Q: What surface of the target does this antibody cover?

A: The target is NADH dehydrogenase from Spirochaetales, possibly a single domain of it. The antibody Fv covers a strand, nearby loops and helical segments, mainly using heavy-chain CDR-H3 and the region around light-chain CDR-L2. Every structure, gain, loss and tie described here is a computational estimate rather than a measurement.

Q: These are the sequences, numbered sequentially along each chain rather than by an antibody scheme.

Target: MTTITVCMGSSCYSKGNSQNAEIIQRFIKNNNLTDTVVVKGSLCSEQCKLGPNIKINDKFFSNVLPETIEGLLERELGINK

Starting antibody: VH: QVQLVQSGAEVKKPGASVKVSCKGSGYTFTSGYIHWVRQAPGQRLEWIGEIDPKDGETKYNQKFKGRVTLTVDISASTAYMELSSLRSEDTAVYYCARSLIKKIPAFDIWGQGTLVTVSS VL: DVVMTQSPLSLPVTPGEPASISCRSSQSLLGSDGSNKLNWYLQKPGQSPQLLIYGAFLLDSGVPDRFSGSGSGTDFTLKISRVEAEDVGVYYCMQHHQTPYTFGQGTKVEIK

The predicted pose of the binder on its target:
Amino acid sequence: MTTITVCMGSSCYSKGNSQNAEIIQRFIKNNNLTDTVVVKGSLCSEQCKLGPNIKINDKFFSNVLPETIEGLLERELGINK
Amino acid sequence: QVQLVQSGAEVKKPGASVKVSCKGSGYTFTSGYIHWVRQAPGQRLEWIGEIDPKDGETKYNQKFKGRVTLTVDISASTAYMELSSLRSEDTAVYYCARSLIKKIPAFDIWGQGTLVTVSS
Amino acid sequence: DVVMTQSPLSLPVTPGEPASISCRSSQSLLGSDGSNKLNWYLQKPGQSPQLLIYGAFLLDSGVPDRFSGSGSGTDFTLKISRVEAEDVGVYYCMQHHQTPYTFGQGTKVEIK
């Protein structure tokens, strides 16, 4: 089970992380990962100034943009060639 | 530890008013919103309104507008809900709840609830 | 007001089996930012409600990964992949697309 955590603090939200969350969810559905990946939100984050932030298991990623997140997911989840 | 602690149970007669307090601790009180939600016996949850502690701005469920007043005392880290002209159908458990993000009213911390009983 | 309708209203389950709860809104909950304004709460017996899911699918911190949310627009689902004894209580969906924020009737989950 892989856990993806999306920062939903005010700064991360305003920088597009709600859009990142929707892209993540769609990516999981389209790649048949609903049984192996869980998506969580974080409402309290002291790291918002580095945002938009996501975490995949224990790996932290800052400045994640909607334009780049699918490539990140492909790499970190080991899919799509 | 983040907590919301409410005042104790109240018994009131029809036509009276009640004021329930909600004290926040373990976080910066002005960093989020305080919502009020009630639950009559065997009924669904019902949102009453919200207040922004930073400036005292409120939104009310129109069902309660004119009878409910939400206030805060920032120095005491305490929110208040006052409901007037009480009726027997106002008998319910009244909760306060916090949301941290303006655009995301997700109530992540709830008070323990305050039973308000209205009976003749 | 946006009307929220849950089904079933009562859901007896055997421990270890999956559970699924439906929530339907009278209007689309899809916001202009592309997110669905739908939260799920659990009220365990004798307790205050607790947040499970917001944005239709985002699990709150500390919520076990056996819980999941899905759906968009007017149709939403909460799933528990393997029900445990601690999962008993009443589950509520809530919309916050417009004020007043409104809750479903609740779905009572019981072990049987």

Do light-chain Ser35→Asn and Tyr54→Met make a weaker or stronger partner? Ser35 grazes target Glu22, while Tyr54 rests on target Met8, Gly41 and Leu43 and hydrogen-bonds to the Gly41 and Ser42 backbone.

A: Weaker, by prediction, so the start remains the current lead. Asn35 hydrogen-bonds to target Tyr13, but light-chain Asp33 stops doing so, and Met54 touches only target Gly41. Losing tyrosine's ring and hydroxyl is a plausible cause, though neither edit is isolated.

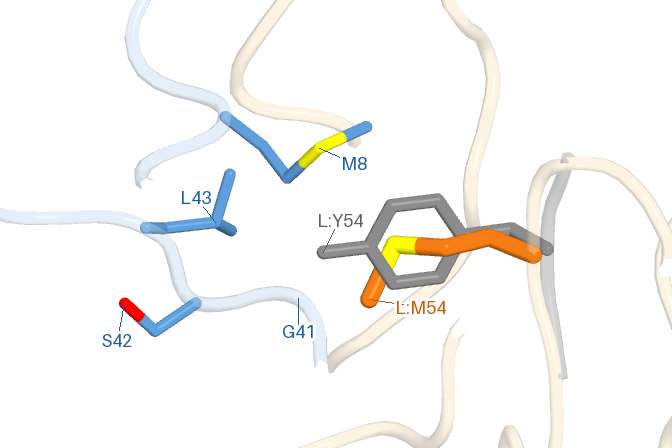
Light-chain Tyr54→Met, with the old side chain gray, the new one orange, and target Met8, Gly41, Ser42 and Leu43 blue. Each close-up shows one of several predicted models, with close polar atoms joined by dashes; the discussion ignores those that don't recur across predictions.

Q: Heavy-chain Leu100 lies against target Leu43, and heavy-chain Ile104 against target Met8 and Tyr13. Is binding better after Leu100→Glu and Ile104→His, or not?

A: Not better: it is predicted to be far worse. Glu100 trades target Leu43 for hydrogen bonds with Ser10, and His104 keeps target Tyr13 but loses Met8. The new bonds probably cannot repay the lost hydrophobic packing.

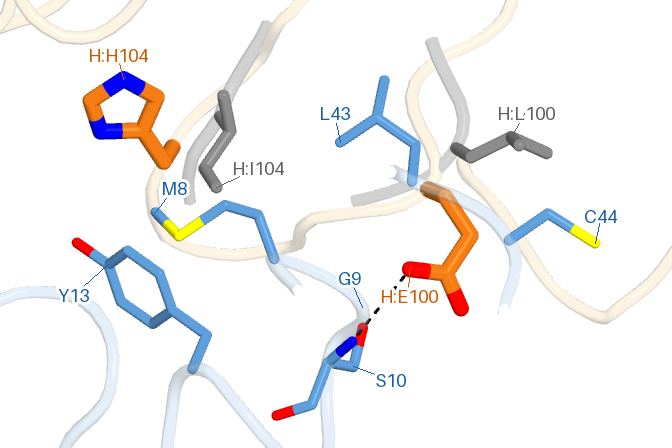
Heavy-chain Leu100→Glu and Ile104→His with target Met8, Ser10, Tyr13 and Leu43.

Q: Light-chain Lys37 brushes target Tyr13, and light-chain Phe57 covers target Ala21, Glu22, Gln25 and Val39. Compared with the current lead, do Lys37→Tyr and Phe57→Leu improve binding?

A: No, predicted binding declines sharply. No reliable bound arrangement emerges, so contacts cannot explain it. Leucine may be too small to replace a ring that spans helix and strand.

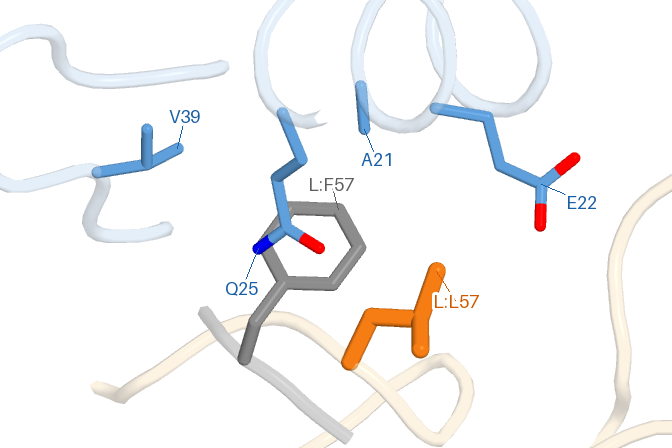
Light-chain Phe57→Leu with target Ala21, Glu22, Gln25 and Val39.

Q: Would heavy-chain Lys103→Leu, Ala106→Tyr and Asp108→Val be a step backward? Lys103 leans on target Tyr13, and the other two only skim target Leu43.

A: Yes, computed binding worsens greatly. The antibody cannot be placed with confidence, which leaves the cause open. Crowding from the much larger tyrosine is one possibility.

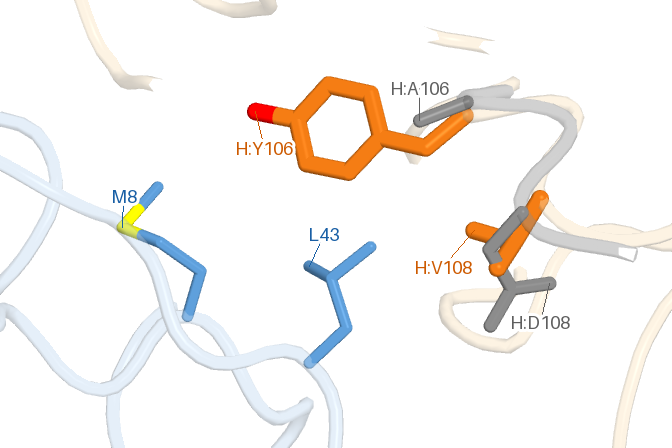
Heavy-chain Ala106→Tyr and Asp108→Val with target Met8 and Leu43.

Q: True or false: heavy-chain Ile101→Thr and Ile104→Leu with light-chain Asp60→Gln strengthen binding. Ile101 meets target Gly9 and Ser10, Ile104 meets target Met8 and Tyr13, and Asp60 hardly reaches target Leu43.

A: False; modelled binding is essentially unchanged, and the edits are not kept. Each replacement makes the same contacts as its predecessor, which likely explains the tie.

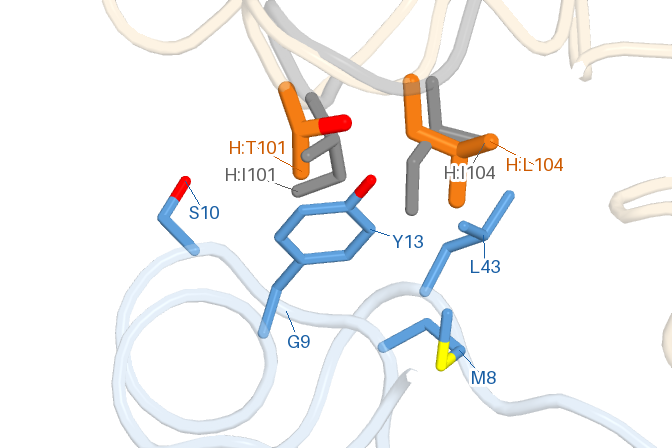
Heavy-chain Ile101→Thr and Ile104→Leu with target Met8, Gly9, Ser10 and Tyr13.

Q: Light-chain Asp33 hydrogen-bonds to target Tyr13. Does Asp33→Leu push affinity up or down?

A: Down, in the prediction. Leucine sits against target Tyr13 but has no side-chain group for hydrogen bonding, suggesting that this position is better served by a polar residue.

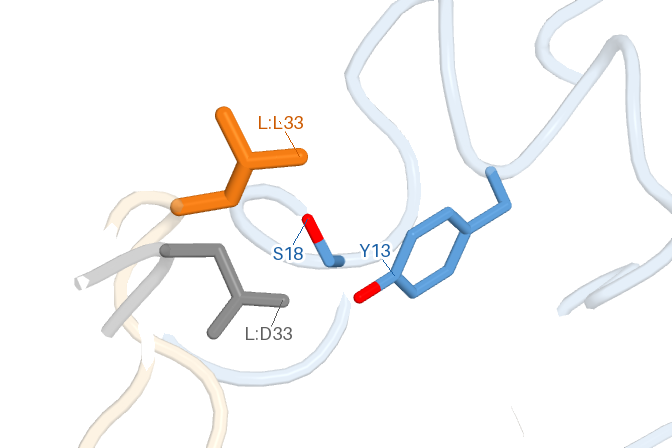
Light-chain Asp33→Leu with target Tyr13 and Ser18.

Q: Light-chain Leu58 nestles against target Met8, Lys40 and Gly41. Is the Leu58→Tyr design a weaker or stronger partner?

A: Much weaker, it appears from the prediction. There is no dependable pose to inspect, but this edit alone is responsible. The longer, rigid tyrosine probably does not fit the space leucine fills.

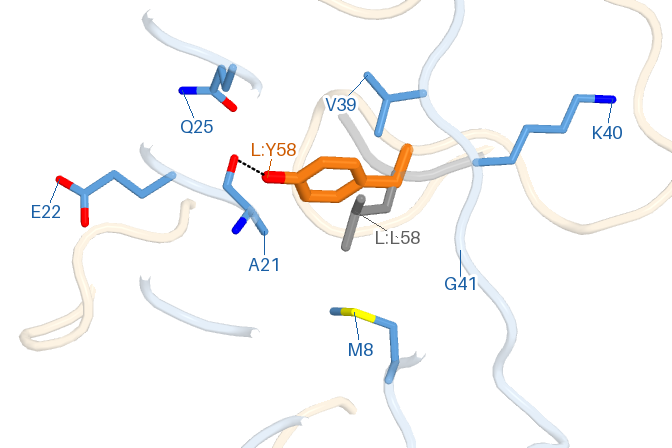
Light-chain Leu58→Tyr with target Met8, Ala21, Lys40 and Gly41.

Q: Is binding better after light-chain Asp33→Phe, Lys37→Leu and Phe57→Ile? Asp33 bonds to target Tyr13, Lys37 grazes it, and Phe57 spans target Ala21, Glu22, Gln25 and Val39.

A: No, it is computed to be far worse, with a placement too uncertain to read. Removing both a hydrogen-bonding group and a broad aromatic contact could explain that, but the blame cannot be divided.

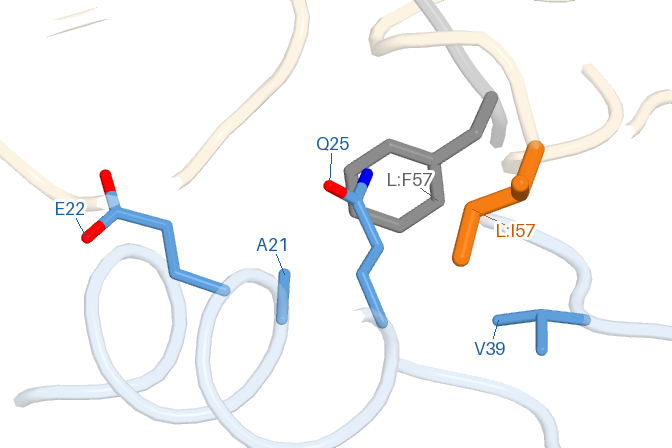
Light-chain Phe57→Ile with target Ala21, Glu22, Gln25 and Val39.

Q: Do heavy-chain Asp52→Glu, Lys103→Gly and Ile104→His improve on the current lead? Asp52 has no lasting target contact, Lys103 touches target Tyr13, and Ile104 touches target Met8 and Tyr13.

A: No, predicted binding declines. Glu52 and Gly103 make no consistent contact, while His104 packs against and hydrogen-bonds to target Tyr13. Both designs with this histidine lose its position's contact with target Met8, hinting that a nonpolar side chain suits it better.

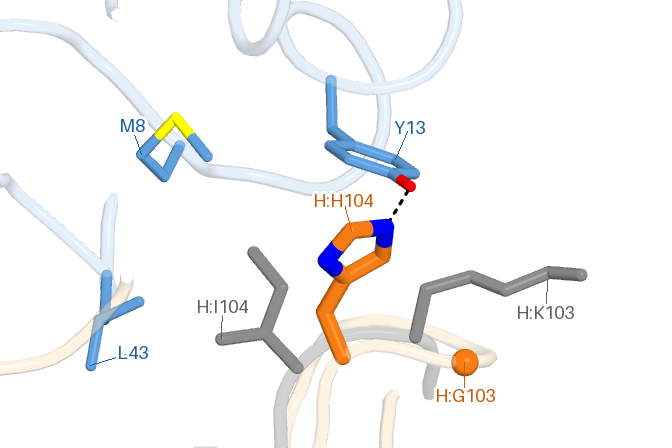
Heavy-chain Ile104→His and Lys103→Gly with target Met8, Tyr13 and Leu43.

Q: Would heavy-chain Ala106→Met with light-chain Tyr54→Leu and Asp60→Phe be a step backward? Ala106 and Asp60 skim target Leu43; Tyr54 contacts target Met8, Gly41 and Leu43 and bonds to the strand's backbone.

A: Yes, modelled binding worsens. Met106 and Phe60 both settle on target Leu43, and Phe60 also reaches target Met8. Leu54, however, keeps only target Met8, and several CDR-H3 contacts shift. Added hydrophobic contact seemingly cannot replace the tyrosine's hydrogen bonds.

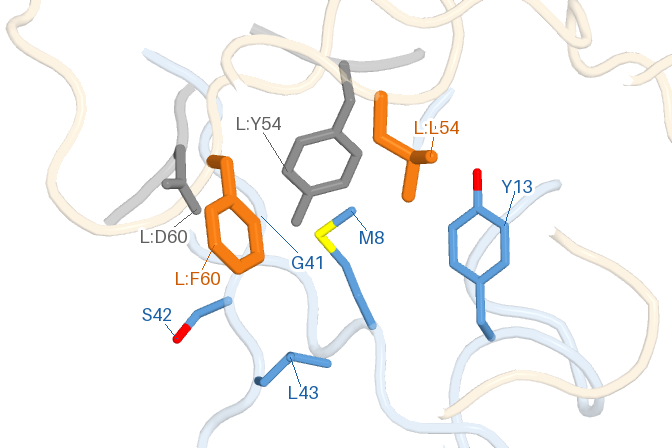
Light-chain Tyr54→Leu and Asp60→Phe with target Met8, Gly41, Ser42 and Leu43.

Q: Heavy-chain Ile101 rests on target Gly9 and Ser10. True or false: Ile101→Asn strengthens binding.

A: True, predicted binding improves, and this design becomes the current lead. Asparagine exchanges that packing for a hydrogen bond to the backbone of target Met8. This loop's backbone apparently rewards a polar partner more than a hydrophobic one.

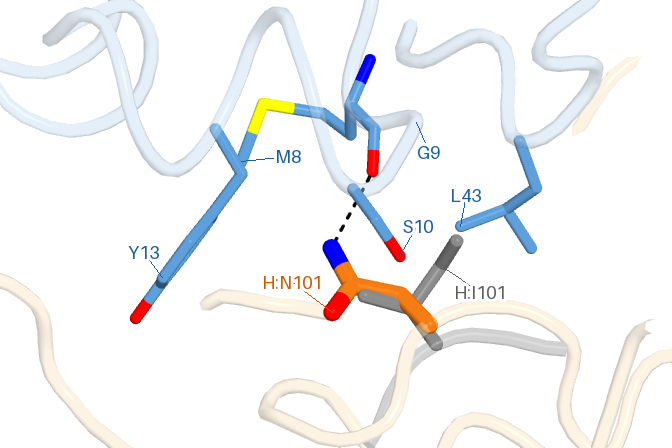
Heavy-chain Ile101→Asn with target Met8, Gly9 and Ser10.

Q: Light-chain Leu59 pairs backbone to backbone with target Val39 and Gly41 and leans on Lys40. Does Leu59→His move affinity up or down?

A: Far down, as computed. The backbone bonds and the contact with target Lys40 survive, and His59 gains target Val38 while light-chain Asp65 loses it. These small shifts do not explain so large a drop.

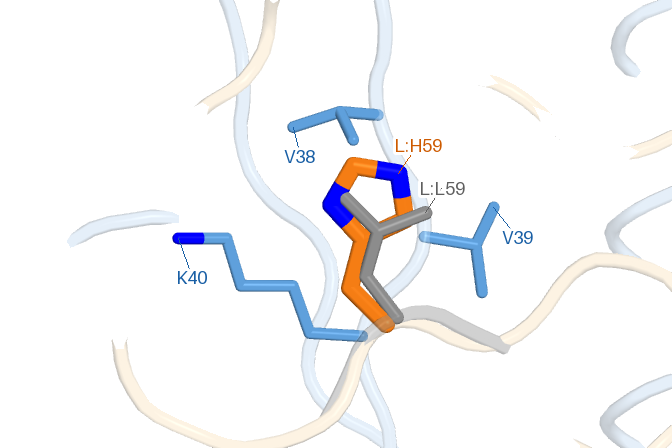
Light-chain Leu59→His with target Val38, Val39 and Lys40.

Q: Heavy-chain Asn101 bonds to the target Met8 backbone, and heavy-chain Lys103 lies on target Tyr13. Do Asn101→Thr and Lys103→Gly give a weaker or stronger partner?

A: Stronger, the prediction suggests, and both edits enter the current lead. Thr101 keeps the backbone bond and adds packing against target Ser10 and Tyr13, which Gly103 only grazes. Each residue appears in an earlier design that brings no gain, and threonine lacks the bond there. Perhaps flexible glycine helps it settle into place.

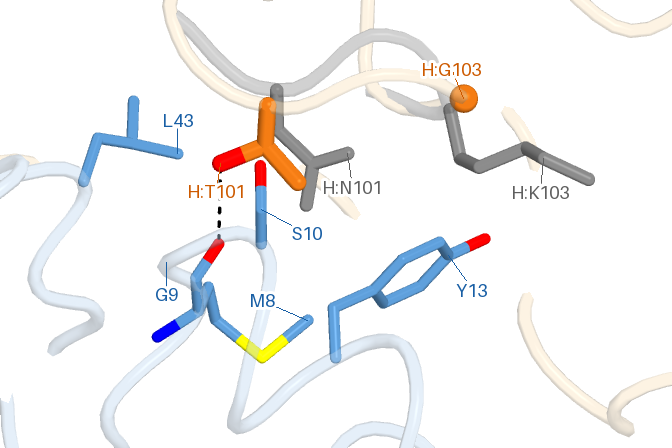
Heavy-chain Asn101→Thr and Lys103→Gly with target Met8, Ser10 and Tyr13.

Q: Heavy-chain Ser31 has no persistent contact with the target. Is binding better after Ser31→Asp, or not?

A: Not better; it is about the same in the prediction, so serine stays. Asp31 reaches target Ser45, while light-chain Val63 loses its backbone bond to target Lys40. The two changes may be minor or may cancel.

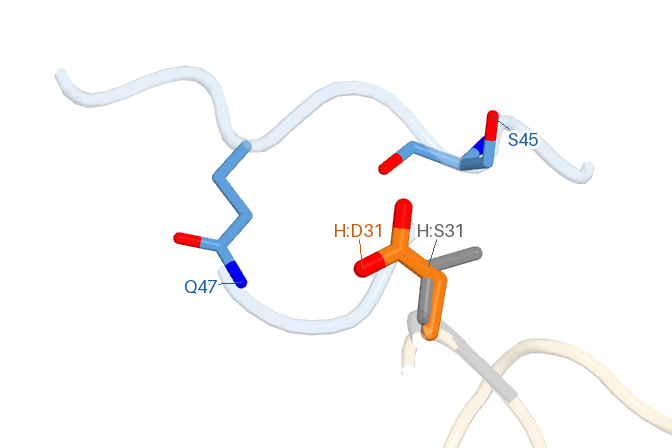
Heavy-chain Ser31→Asp with target Ser45 and Gln47.

Q: Against the current lead, do heavy-chain Ile104→Leu and light-chain Leu30→Val and Asp60→Glu improve binding? Ile104 contacts target Met8 and Tyr13, Leu30 makes no stable contact, and Asp60 brushes target Gly41 and Leu43.

A: Yes, computed binding improves, and all three are carried forward. Leu104 keeps both contacts, Val30 still makes none, and Glu60 skims target Leu43. Elsewhere, the heavy-chain Gly103 backbone bonds to target Tyr13 as light-chain Asp33 lets go of it. Light-chain Ser35 gains target Glu22, and light-chain Val63 loses its bond to target Lys40. The benefit may come from loop adjustment, with no single edit identifiable as the cause.

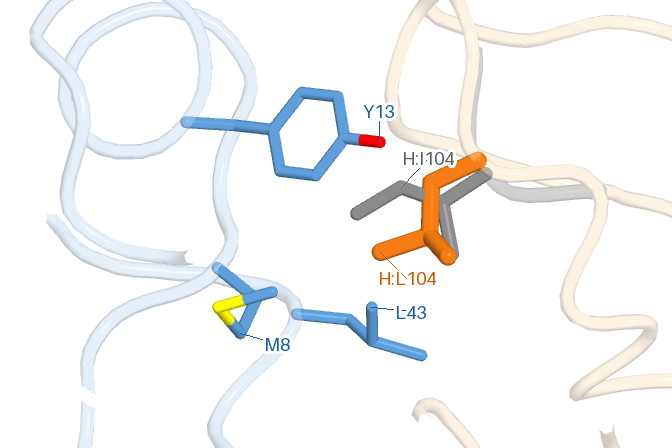
Heavy-chain Ile104→Leu with target Met8, Tyr13 and Leu43.

Q: Heavy-chain Ser31 still lacks a regular contact. Would Ser31→Asp be a step backward in this setting?

A: No, the prediction is more like standing still, and the edit is not kept. Asp31 finds no steady partner either, so the position is probably too peripheral to matter much.

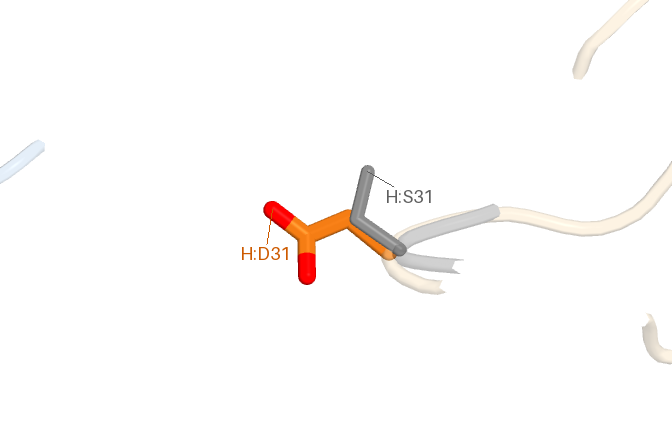
Heavy-chain Ser31→Asp, with no target residue close enough to be drawn.

Q: Which design is best overall?

A: The one carrying heavy-chain Ile101→Thr, Lys103→Gly and Ile104→Leu with light-chain Leu30→Val and Asp60→Glu. It is predicted to bind far better than the start, and its interface is modelled with confidence.

Final antibody: VH: QVQLVQSGAEVKKPGASVKVSCKGSGYTFTSGYIHWVRQAPGQRLEWIGEIDPKDGETKYNQKFKGRVTLTVDISASTAYMELSSLRSEDTAVYYCARSLTKGLPAFDIWGQGTLVTVSS VL: DVVMTQSPLSLPVTPGEPASISCRSSQSLVGSDGSNKLNWYLQKPGQSPQLLIYGAFLLESGVPDRFSGSGSGTDFTLKISRVEAEDVGVYYCMQHHQTPYTFGQGTKVEIK

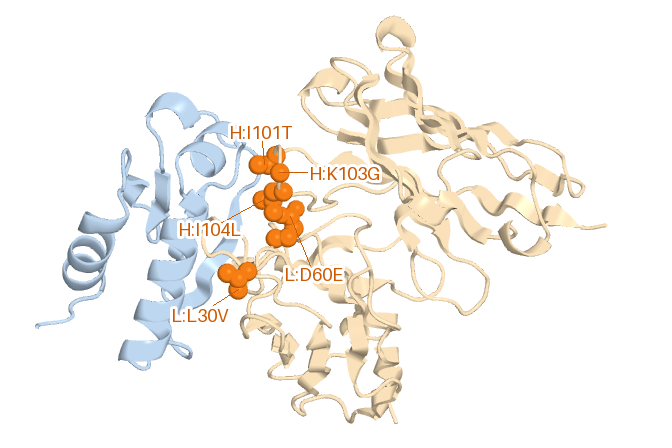
The whole final complex, with the target pale blue, the binder pale orange and side chains that differ from the start as orange spheres.

Q: What does this target want from a binder?

A: The predictions favor preserving the light-chain grip on the target strand and neighboring helix. That means light-chain Tyr54 for packing and hydrogen bonds, aromatic Phe57 across target Ala21, Glu22, Gln25 and Val39, and leucines at light-chain 58 and 59, the latter pairing with the strand's backbone. Light-chain 33 does better as aspartate, which finally bonds to target Ser18.

In the heavy chain, they favor a small polar residue at 101 that bonds to the target Met8 backbone, with glycine at 103 when 101 is threonine. Aliphatic side chains suit heavy-chain 100 and 104, covering target Leu43, Met8 and Tyr13.

The clearest things to avoid are light-chain Asp33→Leu, Leu58→Tyr and Leu59→His, each predicted to weaken binding on its own. Replacing light-chain Tyr54 or Phe57, or making heavy-chain 100 or 104 polar, also looks unfavorable, although that evidence comes only from combined edits.